User: The target is a DUF5678 domain-containing protein from Gemmataceae.

Target sequence: MSAPDPSGPATATAAPPDPTPADADALFASAFWFDTHATAELIEPYRGMHVAILGEQIIDADSDKESLFRRLDAQDALPPYRVLIRYVPTEEEAWSGLW

Starting minibinder: SSEEEIYEEVLEVFRDIIKEGKPDKEEIKKRLSKVEELSKEEKKAVADIILSLVDQPNYDNSDDGLEEILAIAEAIAIKLAKR

Folding the sequences together gives this model.
Amino acid sequence: MSAPDPSGPATATAAPPDPTPADADALFASAFWFDTHATAELIEPYRGMHVAILGEQIIDADSDKESLFRRLDAQDALPPYRVLIRYVPTEEEAWSGLW
Amino acid sequence: SSEEEIYEEVLEVFRDIIKEGKPDKEEIKKRLSKVEELSKEEKKAVADIILSLVDQPNYDNSDDGLEEILAIAEAIAIKLAKR
Repeated sequence: MSAPDPSGPATATAAPPDPTPADADALFASAFWFDTHATAELIEPYRGMHVAILGEQIIDADSDKESLFRRLDAQDALPPYRVLIRYVPTEEEAWSGLW
Repeated sequence: SSEEEIYEEVLEVFRDIIKEGKPDKEEIKKRLSKVEELSKEEKKAVADIILSLVDQPNYDNSDDGLEEILAIAEAIAIKLAKR
């Protein structure tokens, strides 16, 4: 930094690290896990909610998407690119295909 | 050939979707249908990942958010190309 913040050279931002192949692996594993291994018993408590998936488990859920994202963003320990967000349709939505 | 083709096709789907704004699920599925070398399960996983990424608060809000999403898209395209 050539000067204290705020500085004129805004191009020197501290960007988060680039995603890696491991981050892509984690996202795919979560997507496959949820589609193939989550049972009706697992998802029933989450119908009508957004779920956050990491490491082949649901780590948080909320019907209010903004509340969910706020909680996830507040957790510095979470890896930045690995949490998959999925909406779990209600029974009516699942039957209709509108979701 | 197939690795490079898969990489370019997947990345193109992400770029097209991201440039056009927030897509619905059917539009994503339509665009993924042209990547014939992906299985149904892979196409579904990619669609679910795209929907997850475009729902992020930073997607609607900044050029930095779009750059992060495109960086993830490239990592995904590389993974699918090498599978």

Model: The structures and binding effects here are model predictions, so experiments might show something different.

User: Is there any binding penalty from E41T/D55E/I76A/L80K in the binder?

Model: Yes, a large predicted one. Originally, binder I76 and L80 rest against target F28, D55 forms a salt bridge with target K65, and E41 grazes target F32. The candidate cannot be placed reliably. Losing hydrophobic cover for F28 is a plausible cause, though no mutation is isolated.

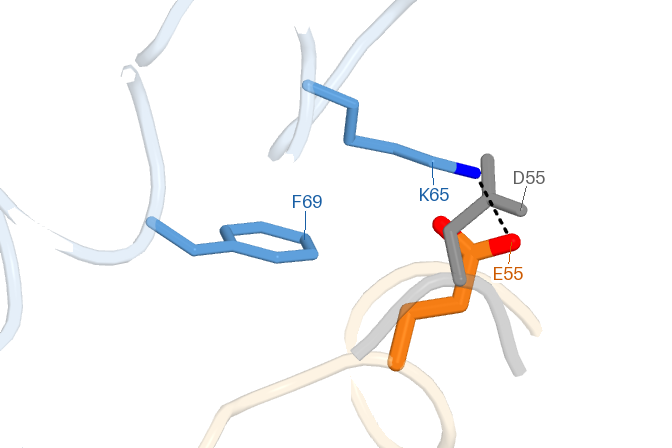
D55E is shown near target K65 and F69, with the old side chain gray, the new one orange and target residues blue. Dashes in these pictures mark polar contacts in a single prediction; some don't hold up in repeat predictions, and the text doesn't count them.

User: Describe how D48E/D55Y/I72L/L80F binds compared with the starting design.

Model: It is predicted to bind far more weakly, with no dependable binding mode. The mutations alter both salt bridges and packing: binder D48 and D55 pair with target R86 and K65, I72 meets target P19 and Y81, and L80 meets target F28. Any of them could be responsible.

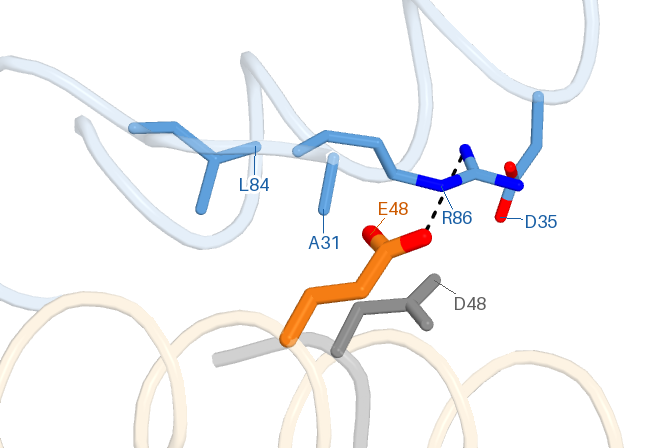
D48E is shown with target A31, D35, L84 and R86.

User: Is D60R an improvement or a regression in binding?

Model: A predicted improvement, and it becomes the best design so far. Neither side chain at this helix 4 position holds a target contact. Elsewhere, binder I72 gains target L27 and D55 stops packing against target K65, but the contacts offer no clear explanation.

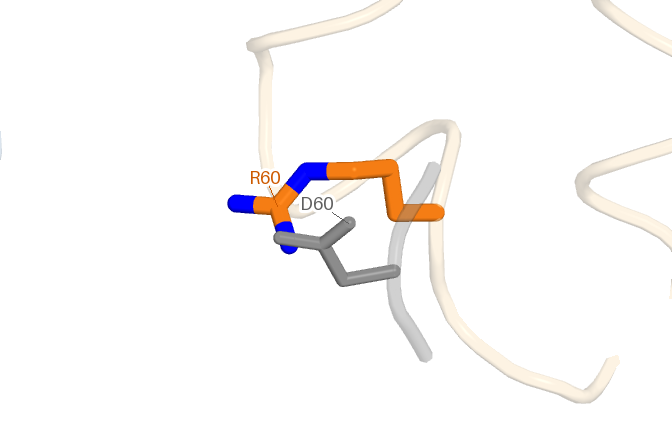
D60R is shown with the old binder laid onto the new pose and no target residue close enough to draw.

User: Does S1M/V10I/D48E/R60D carry a binding penalty?

Model: Yes, a large computed penalty. Binder positions 1, 10 and 60 make no lasting target contact, and E48 keeps the salt bridge to target R86. Undoing D60R probably contributes, and the longer glutamate may fit less well, but these effects cannot be separated.

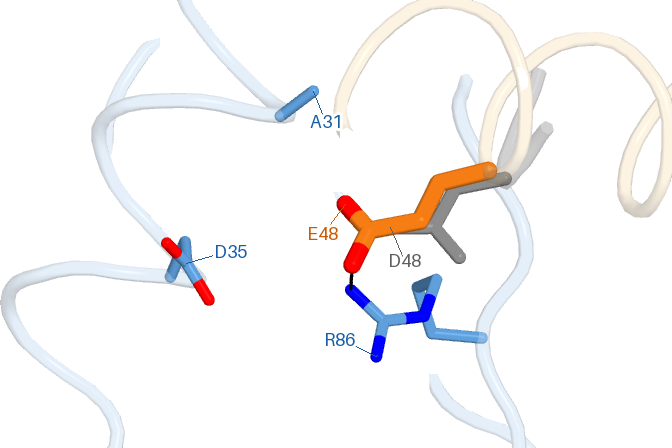
D48E appears beside target A31, D35 and R86.

User: How does S52D/N58D/E68F/L80W bind compared with the best design so far?

Model: Far more weakly in the prediction, which finds no reliable arrangement. Binder S52 in helix 3 normally hydrogen-bonds to the backbone of target I85, a role that charged aspartate may fill poorly. D58 could also repel target D73, while W80 could crowd target F28.

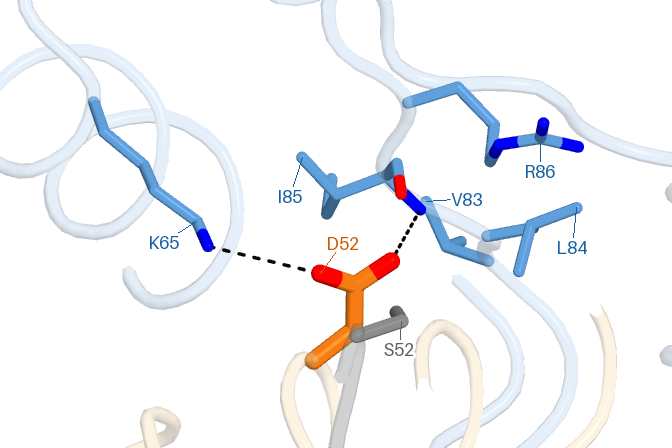
S52D is shown with target K65, V83, L84, I85 and R86.

User: In terms of binding, is E42M an improvement or a regression?

Model: A predicted regression. Binder E42 in helix 3 only brushes target F28 and F32, whereas methionine lies against both rings. That looks favorable, so the contacts do not explain the loss.

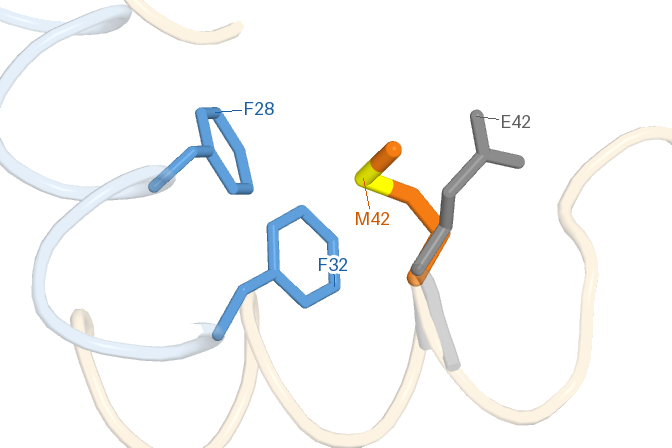
E42M appears beside target F28 and F32.

User: Any binding penalty from K44D/I49L/E68M/A75L?

Model: Yes, a penalty is predicted. K44D removes a salt bridge to target D35 and puts an acid near an acid. Binder L49 adds target A31 and L75 reaches target P19 through P21, but binder V46 and I76 lose target F28. The losses may outweigh the new packing.

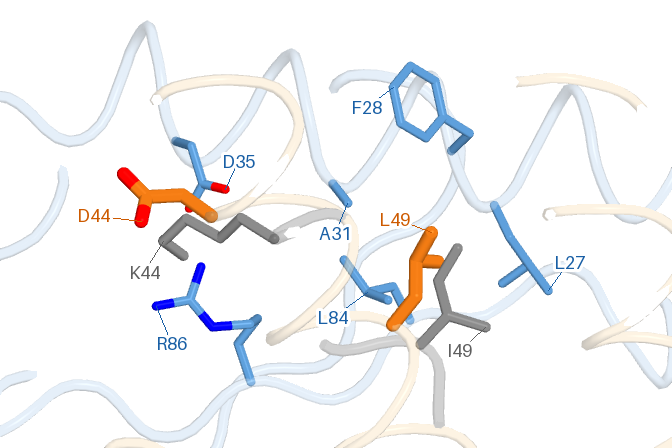
I49L and K44D are shown with target L27, F28, A31, D35, L84 and R86.

User: Describe how K44Y/Y59L/E68D binds relative to the best design so far.

Model: It is expected to bind more weakly. Binder D68 settles against target Y81, but L59 loses a light touch on target P80 and Y81, and Y44 cannot form the salt bridge to target D35. Both replacements of K44 so far suggest that its charge matters, though neither is tested alone.

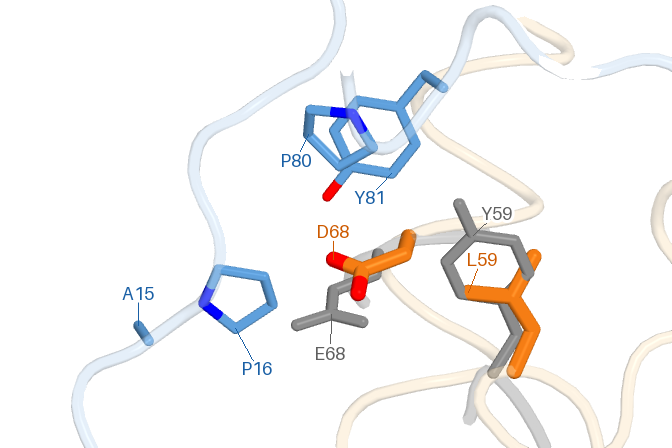
E68D and Y59L are shown with target A15, P16, P80 and Y81.

User: Is K25R/Y59W/E68V/L80W an improvement or a regression?

Model: A large predicted regression. Binder R25, W59 and V68 turn glancing contacts into packing, with target W99, P80/Y81 and P19/Y81 respectively. However, R25 approaches the like charge of target R86, and W80 may fit target F28 less well than leucine. The contacts leave the cause uncertain.

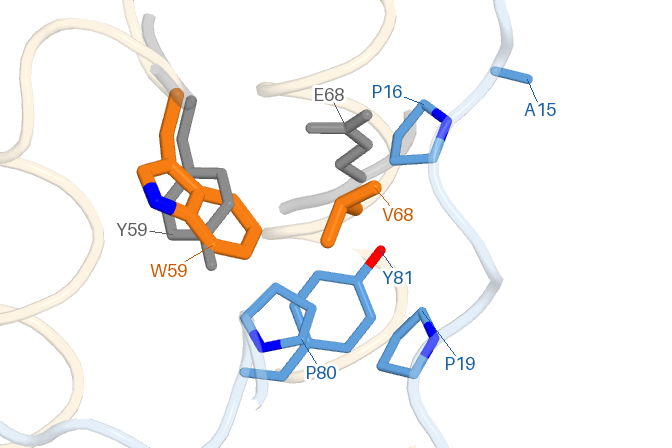
E68V and Y59W are shown with target A15, P16, P19, P80 and Y81.

User: Does D48Y bring any binding penalty?

Model: Yes, a large one in the model, which no longer places the binder with confidence. Binder D48 in helix 3 pairs with target R86 despite lying near acidic target D35. Tyrosine removes the charge and adds bulk, suggesting that this site prefers a compact acid.

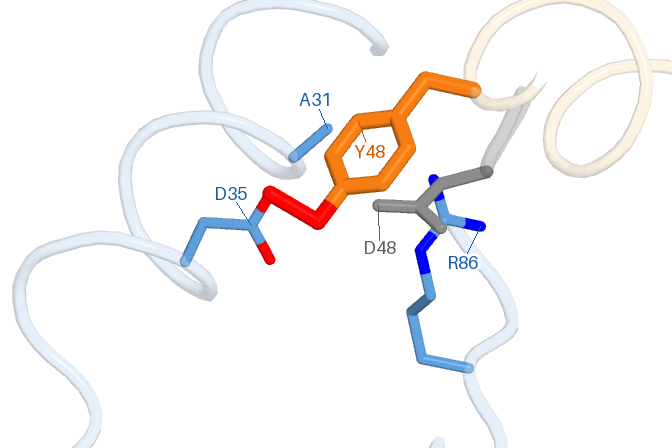
D48Y appears beside target A31, D35 and R86.

User: How does L80I bind compared with the best design so far?

Model: More weakly, according to the prediction. Both side chains contact target F28 from binder helix 5. Isoleucine branches closer to the backbone, which may suit the helix or the ring less well.

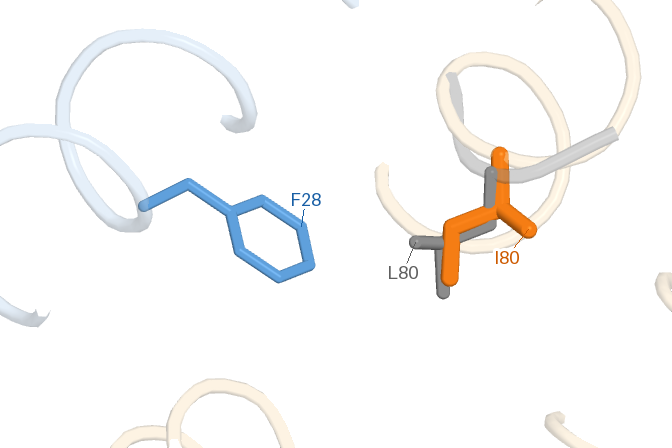
L80I is shown with target F28.

User: Is V46I/D48N/A75L/I76A an improvement or a regression in binding?

Model: A large computed regression, without a trustworthy pose. Binder N48 lacks the charge that pairs with target R86, and A76 shortens a side chain that covers target F28, as binder V46 also does. Either loss could destabilize the interface.

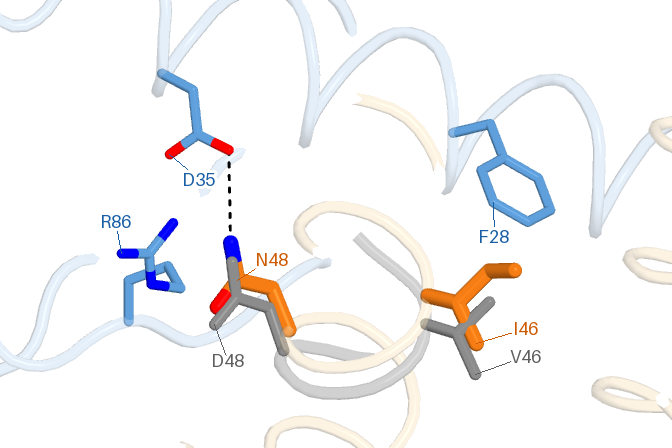
D48N and V46I are shown with target F28, D35 and R86.

User: Any binding penalty from D55E/D64E/K79Y?

Model: None; it is a predicted bonus, and these mutations join D60R in the best design so far. In helix 5, binder Y79 trades a salt bridge with target D25 for a hydrogen bond, keeps target A24 and F28, and adds target P21. Binder E55 retains the bridge to target K65, E64 has no steady contact, and N58 gains a hydrogen bond to target D73. The broad aromatic ring may help, though its share is unknown.

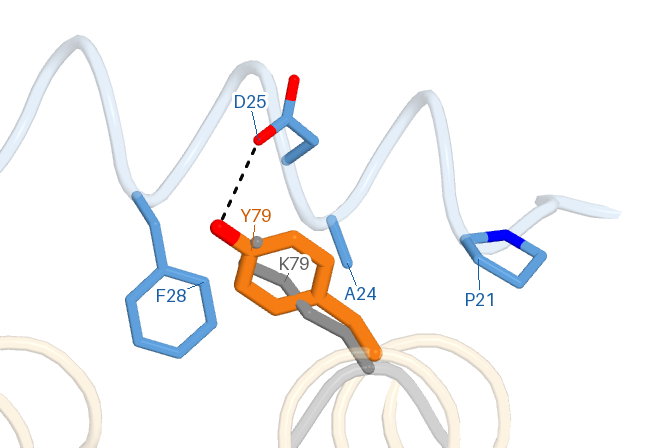
K79Y is shown with target P21, A24, D25 and F28.

User: Describe how E26K/E41K/E68K/A75Y binds compared with that design.

Model: It is predicted to bind more tightly, and all four mutations carry forward. Binder K68 gains a salt bridge to target D18, Y75 extends alanine's contact with target P19 and T20 to P21, and K41 lies more fully against target F32. Binder K26 makes no stable contact, and Y79 loses its hydrogen bond and target A24. A better match to the target's acidic, proline-rich loop may explain the gain.

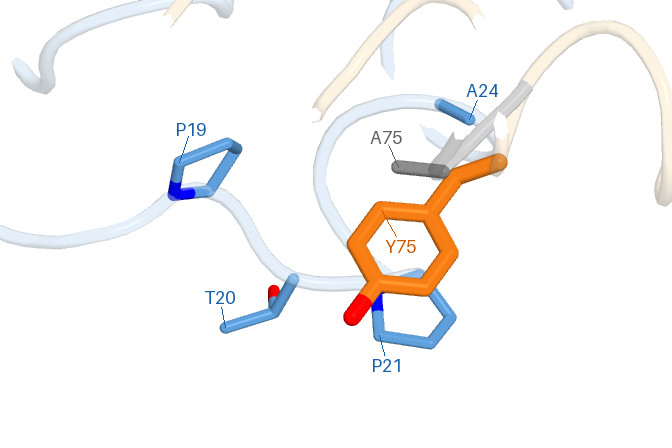
A75Y is shown with target P19, T20, P21 and A24.

User: Is K25R/E36P/V46I an improvement or a regression?

Model: Neither; predicted binding is on par, so it is not kept. Binder R25 and I46 preserve contacts with target W99 and F28 respectively, and loop position 36 stays out of the interface.

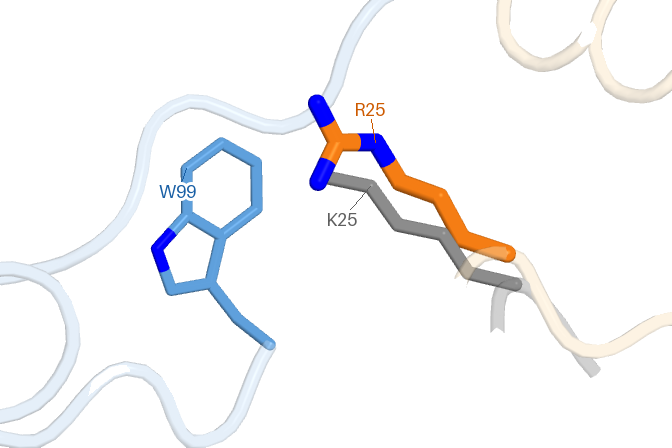
K25R appears beside target W99.

User: Is there a binding penalty from K25M/I49K/I72H?

Model: Yes, a large predicted one, with no convincing placement. Binder I49 normally sits against target L27, F28 and A31, I72 against target P19, D23 and Y81, and K25 against target W99. Burying a charge at 49 is a likely problem, although the other mutations may contribute.

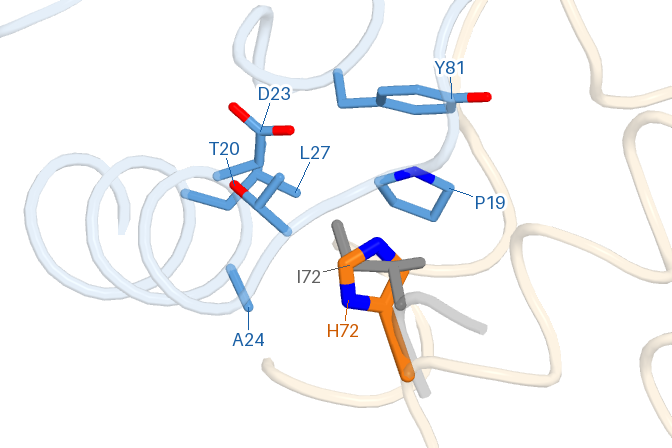
I72H is shown with target P19, T20, D23, A24, L27 and Y81.

User: How does K25R alone bind compared with the best design so far?

Model: About equally in the prediction, so lysine stays. Both reach target W99 from binder helix 2. Arginine also nears target R86 at no apparent cost, suggesting that it is not the main problem in K25R/Y59W/E68V/L80W.

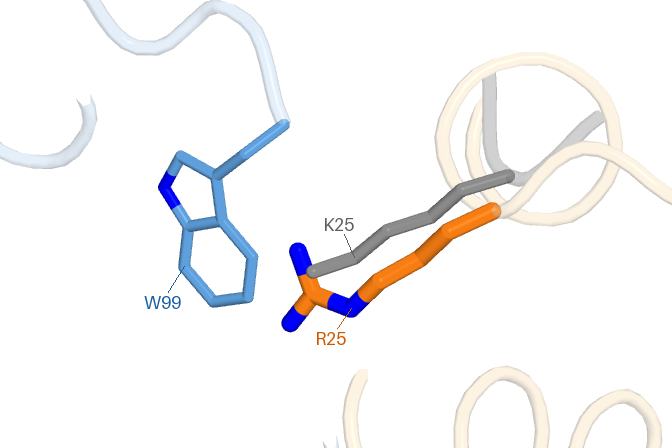
K25R is shown with target W99.

User: Which design is best overall?

Model: The one carrying E26K/E41K/D55E/D60R/D64E/E68K/A75Y/K79Y. It is predicted to bind far better than the start, with a confidently modelled interface.

Final sequence: SSEEEIYEEVLEVFRDIIKEGKPDKKEIKKRLSKVEELSKKEKKAVADIILSLVEQPNYRNSDEGLEKILAIAEYIAIYLAKR

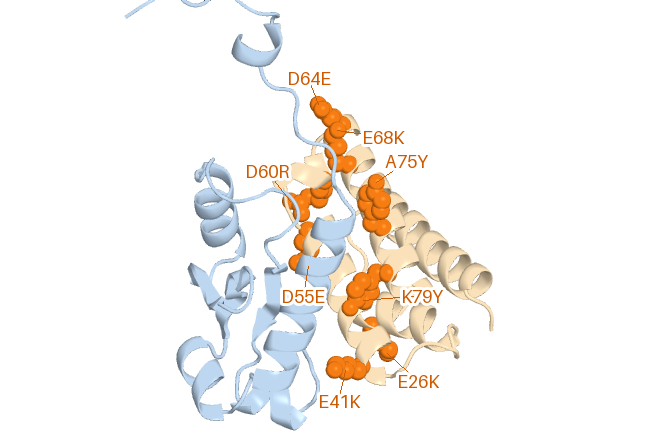
The final complex has the target in pale blue, the binder in pale orange and side chains that differ from the start as orange spheres.

User: What does this target want from a binder?

Model: The predictions favor a hydrophobic center around target F28, made from binder A45, V46, I49, I76 and L80. Position 46 appears to accept isoleucine, whereas 80 prefers leucine. Around that center, they favor complementary charges: binder K44, D48, E55 and K68 face target D35, R86, K65 and D18. The hydroxyl-bearing binder residues S52 and Y59 hydrogen-bond to the target backbone at I85 and Y81.

Along helix 5, the favored design keeps I72 and lays tyrosines 75 and 79 against target P19 through P21, D25 and F28, although each tyrosine is supported only as part of a group. Binder R60 is favored without a direct contact.

The predictions argue against tyrosine at binder position 48 and, less directly, against removing the charge at 44, charging 49 or 52, shrinking 76 or putting an aromatic at 80. Extra packing alone does not ensure better predicted binding, as E42M shows.